Designing a minibinder for a fumarylacetoacetase-like protein

The target is a fumarylacetoacetase-like C-terminal domain-containing protein from Sordariaceae.

Target sequence: MPLTQYTETNAPLPVVIIGKRVEIGSAVAEGLLPDIETIHFIQSLEAACAELPHIFAGHAPPEVSLPNNVGTHKYERQSRAVIIGRAFLVEEVEEMRASCAGIAKEPVAWLLNDPSVGPPPLPVDGALPGPEYALKAAVLAREVLAQWLGGDASDGGKVKDQVLFY

Starting binder sequence: NREELREILLEKLIFLQRMFKQLFESRKEQREEFAKRKEGKEEEREKRIAEKQFDREYRELYRKYEDVIEMLEELENQ

A model of the two together, with the target as the first chain:
Amino acid sequence: MPLTQYTETNAPLPVVIIGKRVEIGSAVAEGLLPDIETIHFIQSLEAACAELPHIFAGHAPPEVSLPNNVGTHKYERQSRAVIIGRAFLVEEVEEMRASCAGIAKEPVAWLLNDPSVGPPPLPVDGALPGPEYALKAAVLAREVLAQWLGGDASDGGKVKDQVLFY
Amino acid sequence: NREELREILLEKLIFLQRMFKQLFESRKEQREEFAKRKEGKEEEREKRIAEKQFDREYRELYRKYEDVIEMLEELENQ
């Protein structure tokens, strides 16, 4: 199913974002609209392992260790992707996936940010780096999700539960 | 005092940026060396190991970078 089928009339693709900074997560969520809806934002490995199983089961997590205002909190549709920032190790993503094994009814894309883009910027005039990277991350994640939704042609066009890089 | 701590944290960001640059330069040198070798099963395995090592080192540096950013944000909110 192409990403273009996720519009106002066809309900956006539901996703979870995992990242350390709320300001960045909020900016990514905004950049993914209108066709991708962020339902929940998680800020640590421990919280991801505790909260994702409930979300994939179609429930609000019963306890949220670090509450935030990012996300629609509409849990009735299964999240189809988890979009993860570059502060998380591949091993940590696999730990998250293991905690959710067997729960989701549809395949899930686990998008881990690709570190090849270069060093982070330094502060300018005493100001901390802003969310400008978040807009680029949203574009890259959208492109990877669109390709993933098209399926694997070498395997009959099947969409798979897998780790991808964006 | 706050100003001294802020300067120390900013100096740490500069240091981390230098570490990132060194990491990318090392990766470039490794890729150039692999490009000179004949293709083979062992060479492809060594490439994968080197790229996994780069990925891990980058993410560990990036986590440290974000930790310093959080400290600076907390300091400015005091």
């Amino acid at each position: 199913m192409p990403l273009t089928q996720y519009t106002e009339t066809n309900a956006p693709l539901p996703v979870v974002i995992i990242g350390k900074r709320v300001e960045i997560g909020s900016a990514v969520a905004e950049g993914l609209l209108p066709d991708i809806e962020t339902i929940h934002f998680i800020q640590s490995l421990e919280a991801a392992c505790a909260e994702l199983p409930h979300i994939f089961a179609g429930h609000a997590p019963p306890e949220v260790s670090l509450p935030n205002n990012v996300g629609t909190h509409k849990y009735e549709r299964q999240s189809r992707a988890v979009i993860i920032g570059r502060a998380f190790l591949v091993e940590e993503v696999e730990e998250m996936r293991a905690s959710c094994a067997g729960i989701a009814k549809e395949p899930v894309a686990w998008l881990l940010n690709d570190p090849s883009v270069g060093p982070p910027p330094l502060p300018v005039d005493g100001a901390l780096p802003g969310p400008e990277y978040a807009l680029k991350a949203a574009v890259l994640a959208r492109e990877v999700l669109a390709q993933w939704l098209g399926g694997d042609a070498s395997d009959g066009g099947k969409v798979k539960d897998q780790v991808l890089f964006y | 005092n706050r100003e001294e701590l802020r300067e120390i944290l900013l100096e740490k960001l500069i240091f981390l940026q230098r570490m990132f640059k060194q990491l990318f330069e090392s990766r470039k040198e490794q890729r150039e060396e692999f490009a000179k070798r004949k293709e083979g099963k062992e060479e492809e395995r060594e490439k994968r190991i080197a790229e996994k090592q780069f990925d891990r080192e980058y993410r560990e540096l990036y986590r440290k970078y974000e930790d310093v950013i959080e400290m600076l944000e907390e300091l400015e909110n005091q």

The structures and binding outcomes below are all computed predictions, with no measurements behind them.

1. Problem: What happens with glutamine in place of the binder's Phe24 (first helix) and tryptophan in place of Arg59 (second helix)? Solution: Predicted affinity decreases sharply, and no reliable bound arrangement emerges. Phe24 lay against target Ser116, Gly118 and Pro119, while Arg59 hydrogen-bonded to the backbone of target Phe88 and Asn113 and touched Leu89 and Leu112. Either loss could matter, so the starting design remains the parent sequence.

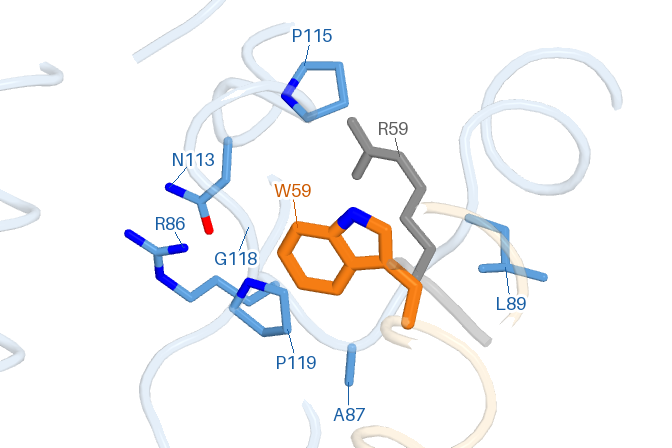
Tryptophan (orange) in place of Arg59 (gray), with target residues including Leu89, Asn113 and Pro115 in blue. Throughout, dashed lines are the polar contacts of just the one model drawn; the discussion ignores those that don't recur across predictions.

2. Problem: How does tyrosine in place of Arg59 fare on its own? Solution: It is predicted to bind far worse and is dropped. The model again cannot place the binder with any certainty. A stiff aromatic ring probably cannot reproduce the way arginine's long, flexible side chain offers hydrogen bonds to two separate stretches of target backbone.

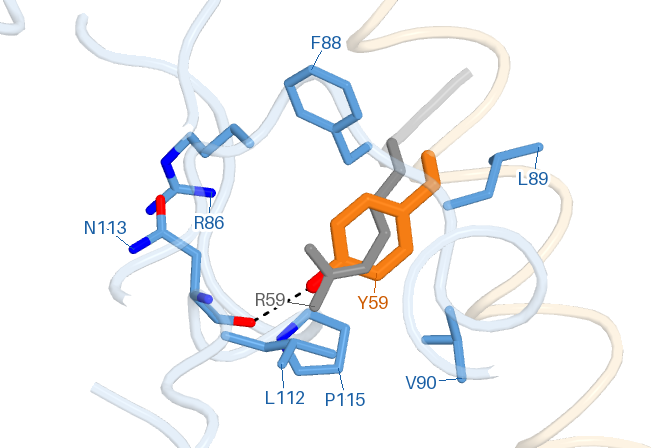
Tyrosine in place of Arg59, with target Phe88, Leu89, Leu112 and Asn113.

3. Problem: What does valine in place of Glu66, in the second helix, do? Solution: It is predicted to diminish binding, so the parent sequence stands. Glutamate rested against target Lys20. Valine reaches both Lys20 and Arg21, though binder Ile14 loses target Leu122. Valine's branching may strain the helix, or its nonpolar tip may suit these charged neighbours poorly.

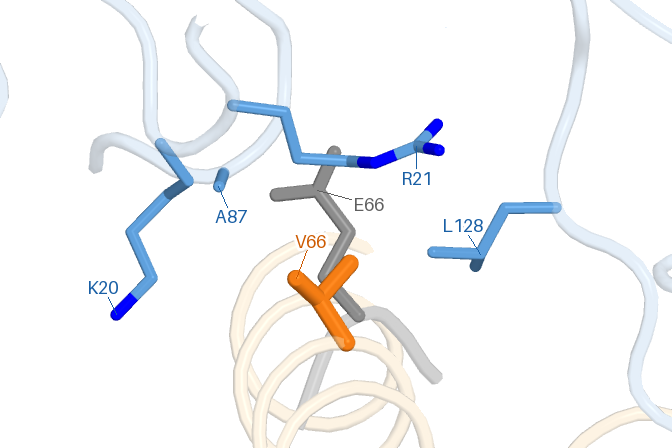
Valine in place of Glu66, with target Lys20 and Arg21.

4. Problem: What follows from proline in place of Leu72, late in the second helix? Solution: The predicted effect is strongly negative, and the edit is discarded. Leucine had no consistent contact with the target, yet the variant has no dependable binding position. Proline lacks a backbone hydrogen-bond donor and likely disrupts the helix that presents much of the interface.

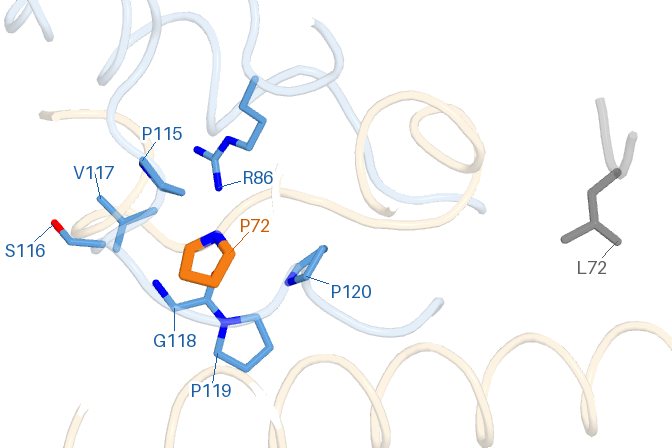
Proline in place of Leu72, overlaid on the parent sequence's pose, with target Arg86 and Pro115 to Pro120.

5. Problem: How does asparagine in place of Glu66 compare? Solution: Predicted affinity is essentially unchanged, and glutamate stays. Asparagine extends the contact from target Lys20 to Arg21, just as valine did. Negative charge therefore seems dispensable here, and the difference from valine may lie in polarity or shape.

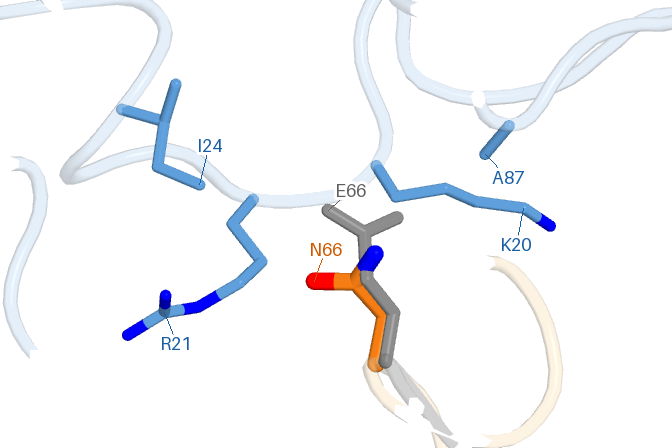
Asparagine in place of Glu66, with target Lys20 and Arg21.

6. Problem: What is the effect of tryptophan in place of Leu10, in the first helix? Solution: It is predicted to boost binding, and this candidate becomes the parent sequence. Leucine made no lasting target contact, whereas tryptophan covers target Pro123, Gly126, Ala127 and Leu128. Its broad ring plausibly buries enough of this nonpolar loop to outweigh two losses: binder Ile14's contact with target Leu122 and binder Gln17's hydrogen bond to the target Pro120 backbone.

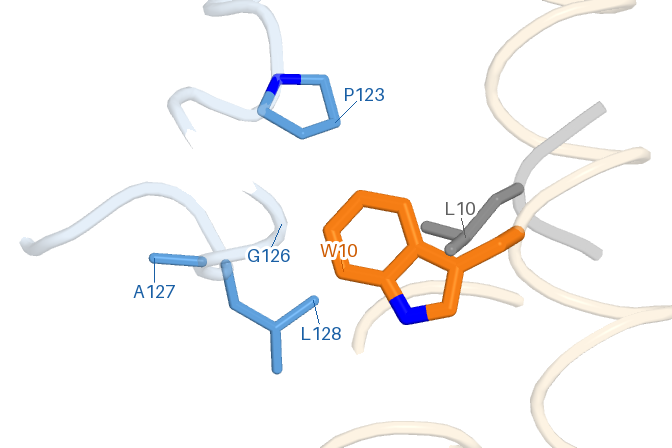
Tryptophan in place of Leu10, with target Pro123, Gly126, Ala127 and Leu128.

7. Problem: What happens with alanine in place of Asp55, in the second helix? Solution: Predicted affinity decreases greatly, and aspartate is retained. It sat against target Pro115, which the shorter alanine only grazes. Binder Trp10 also loses target Leu128, and binder Arg63 stops resting on target Ala87. These modest changes do not fully explain so large a drop.

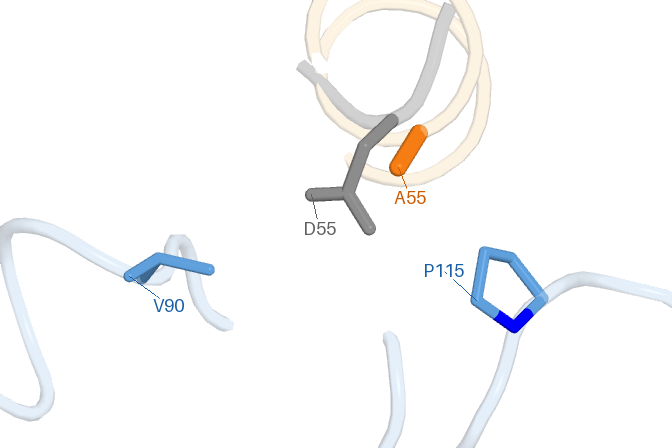
Alanine in place of Asp55, with target Val90 and Pro115.

8. Problem: How does tryptophan in place of Glu73, near the second helix's end, fare? Solution: This candidate is predicted to bind worse and is set aside. Tryptophan keeps the contact with target Leu128 but gives up the salt bridge to Arg21, and binder Glu66 loses target Lys20 and Arg21. The bridge appears to be worth more than relief from the like charge of nearby target Glu23.

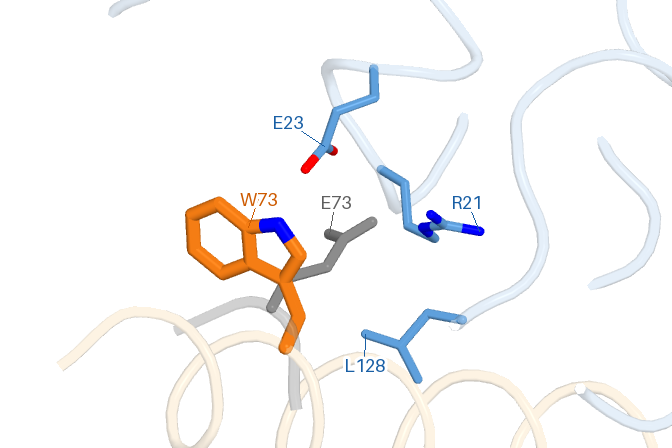
Tryptophan in place of Glu73, with target Arg21, Glu23 and Leu128.

9. Problem: What does phenylalanine in place of Tyr65, in the second helix, do? Solution: The predicted effect is about neutral, and tyrosine stays. Removing the hydroxyl removes a hydrogen bond to the backbone of target Pro121, but the ring still lies against Pro120. That bond evidently contributes little.

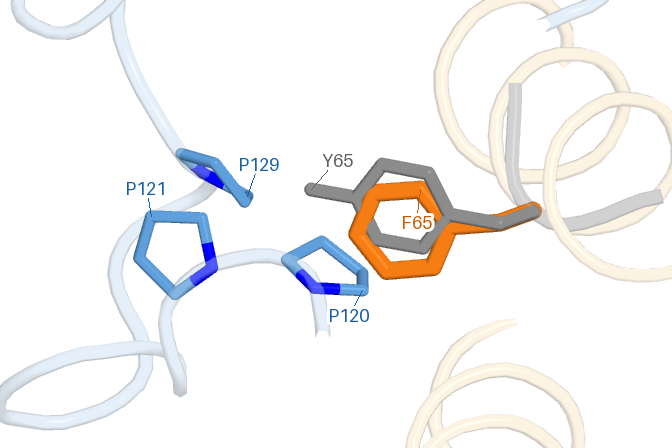
Phenylalanine in place of Tyr65, with target Pro120, Pro121 and Pro129.

10. Problem: What comes of tyrosine in place of Asp55 together with valine in place of Tyr65? Solution: The pair is predicted to diminish binding severely, and neither edit is kept. Tyr55 maintains contact with target Pro115 and adds a hydrogen bond to Asp114. Val65 touches target Leu122 but gives up Pro120 and Pro121, while binder Arg56 loses target Leu89. Extra bulk at 55 or the missing ring at 65 could be responsible.

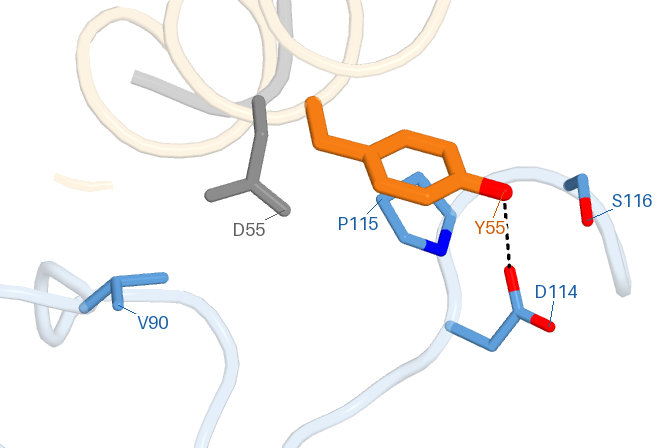
Tyrosine in place of Asp55, with target Asp114, Pro115 and Ser116.

11. Problem: What about arginine in place of Trp10 with asparagine in place of Arg59? Solution: The predicted effect is heavily negative, leaving the parent sequence unchanged. No trustworthy complex is modelled. The edits remove both the ring on the target's Pro123 to Leu128 loop and the long side chain reaching the backbone of Phe88 and Asn113. Asparagine is probably too short to substitute, though the two effects cannot be separated.

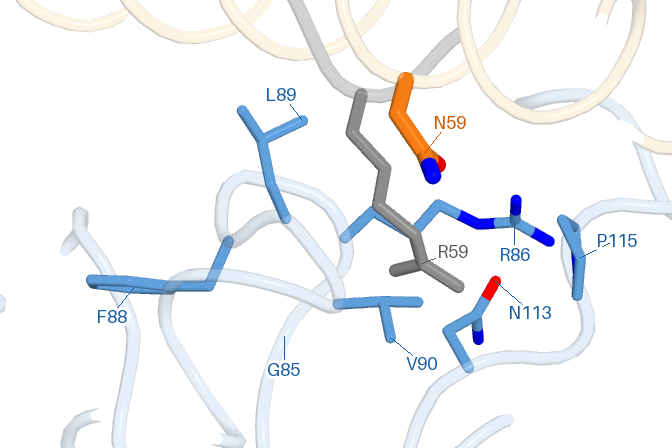
Asparagine in place of Arg59, with target Phe88, Leu89 and Asn113.

12. Problem: What results from isoleucine in place of Glu70, in the second helix? Solution: Predicted affinity increases, making this the new parent sequence. Glu70 formed a salt bridge with target Lys20 in the starting design, but by now only brushes it. Isoleucine nestles against both Lys20 and Arg21, presumably along their hydrocarbon stems. Binder Gln17 also regains its hydrogen bond to target Pro120.

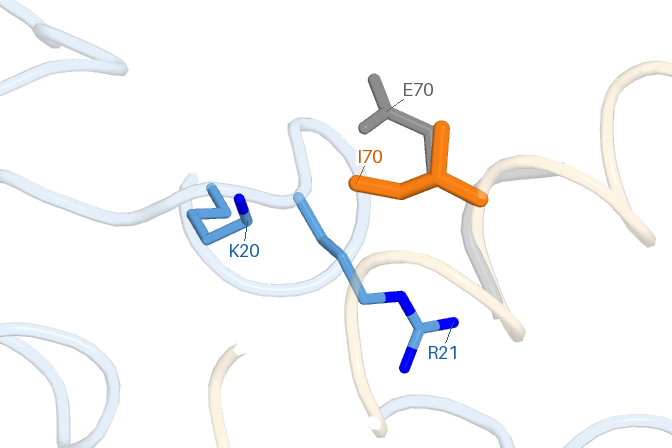
Isoleucine in place of Glu70, with target Lys20 and Arg21.

13. Problem: How do tyrosine in place of Phe24 and proline in place of Arg56, in the second helix, fare together? Solution: The candidate is predicted to bind much worse and goes no further. Tyr24 leaves target Gly118 and Pro119 and merely skims Ser116. Pro56 loses arginine's contact with target Leu89 and its salt bridge to Glu91, while binder Tyr58 loses its hydrogen bonds to target Arg86 and Gly118. A proline-distorted helix is a plausible cause, but neither edit is tested alone.

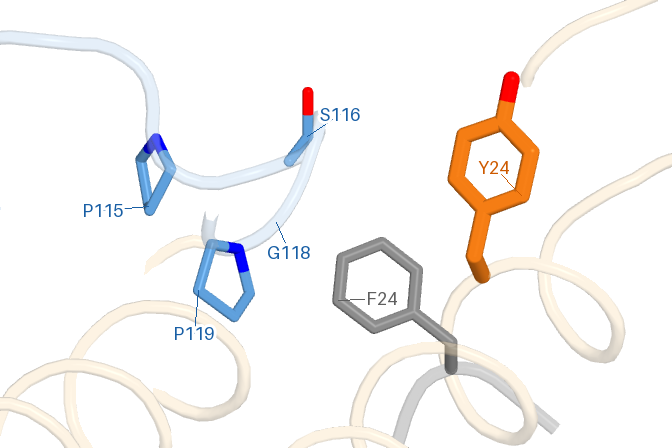
Tyrosine in place of Phe24, with target Ser116, Gly118 and Pro119.

14. Problem: What happens with isoleucine in place of both Phe54 and Asp55, in the second helix? Solution: Predicted affinity decreases, so both edits are dropped. Position 54 loses its contact with target Pro115. Position 55, previously only glancing off target Val90 and Pro115, now meets Asp114 and Phe165, and several first-helix contacts shift. The new packing may not repay the loss of the aromatic ring or the aspartate.

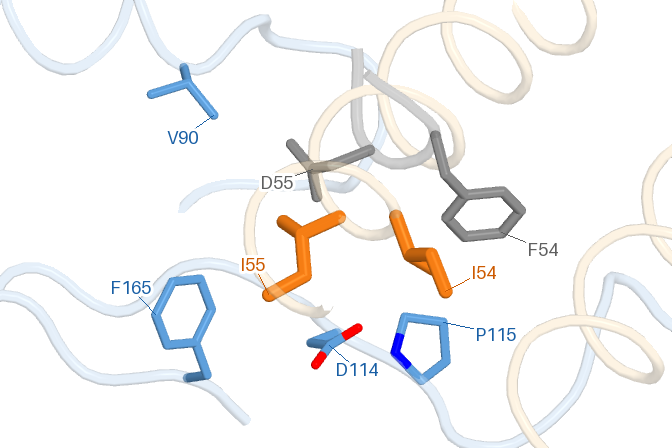
Isoleucine in place of Phe54 and Asp55, with target Asp114, Pro115 and Phe165.

15. Problem: What is the effect of valine in place of Ile14 (first helix) with leucine in place of Glu60 (second helix)? Solution: The pair is predicted to boost binding, and both edits enter the parent sequence. Position 14 stays at the fringe of target Leu122. Leu60 settles against target Leu89, which glutamate scarcely reached. This hydrophobic pairing is a reasonable explanation, although no candidate isolates it.

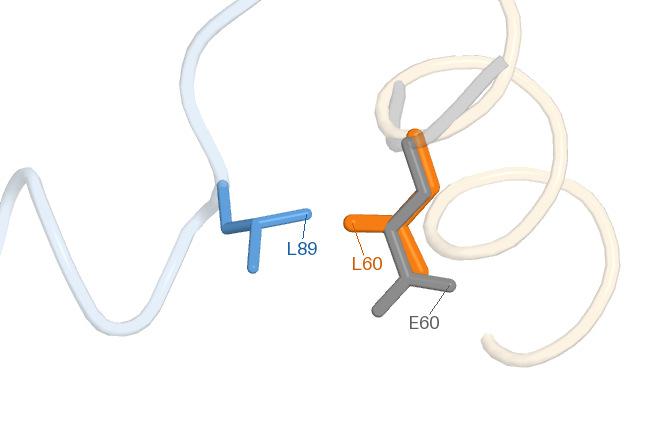
Leucine in place of Glu60, with target Leu89.

16. Problem: What does glycine in place of Phe20, in the first helix, do? Solution: Predicted affinity holds about level, and phenylalanine stays. Its ring rested on target Pro119, whereas glycine makes only faint contact with Pro119 and Pro120. Binder Leu13 and Gln17 gain contact with target Pro123, and Gln17 packs closer to Pro120, which may compensate.

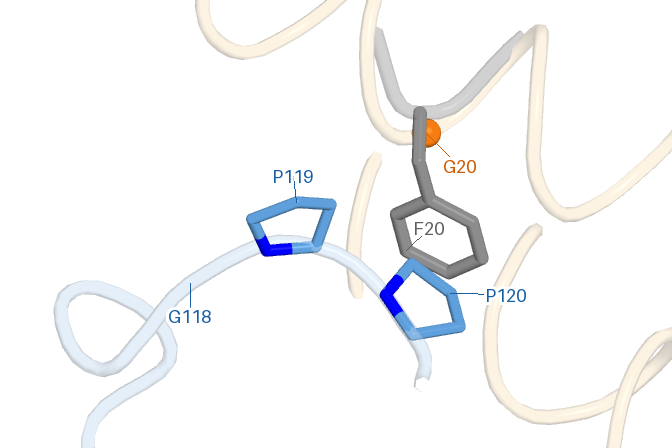
Glycine in place of Phe20, with target Gly118, Pro119 and Pro120.

The best design overall is candidate 15, carrying Trp10, Val14, Leu60 and Ile70. It is predicted to bind far better than the starting design, and its interface is modelled with confidence.

Final binder sequence: NREELREILWEKLVFLQRMFKQLFESRKEQREEFAKRKEGKEEEREKRIAEKQFDREYRLLYRKYEDVIIMLEELENQ

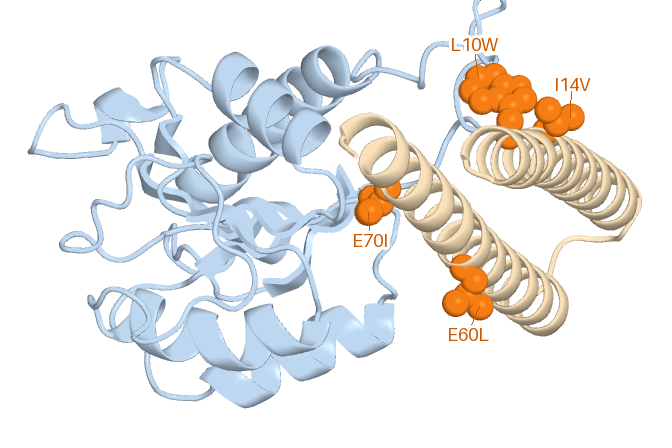
The final complex, with the target in pale blue, the binder in pale orange and side chains that differ from the start as orange spheres.

For this target, the predictions favor an intact second helix carrying polar anchors. Binder Arg59 bonds to the backbone of target Phe88 and Asn113, and Tyr58 and Tyr62 bond to target Arg86. Binder Arg56, Arg63, Asp67 and Glu73 pair with target Glu91, Glu92, Lys20 and Arg21, respectively. Of these anchors, only Arg59 and Glu73 are tested by single edits.

Around them, the predictions favor nonpolar packing: a large aromatic at binder position 10 against the target's Leu122 to Ala127 loop, isoleucine at 70 along target Lys20 and Arg21, and probably leucine at 60 against target Leu89. Position 66 accepts polar glutamate or asparagine, while the Tyr65 hydroxyl and Phe20 ring appear optional.

The predictions argue against replacing Arg59 or Asp55, trading the Glu73 salt bridge for bulk, putting valine at 66, or introducing proline into the second helix, even where the original residue makes no steady target contact.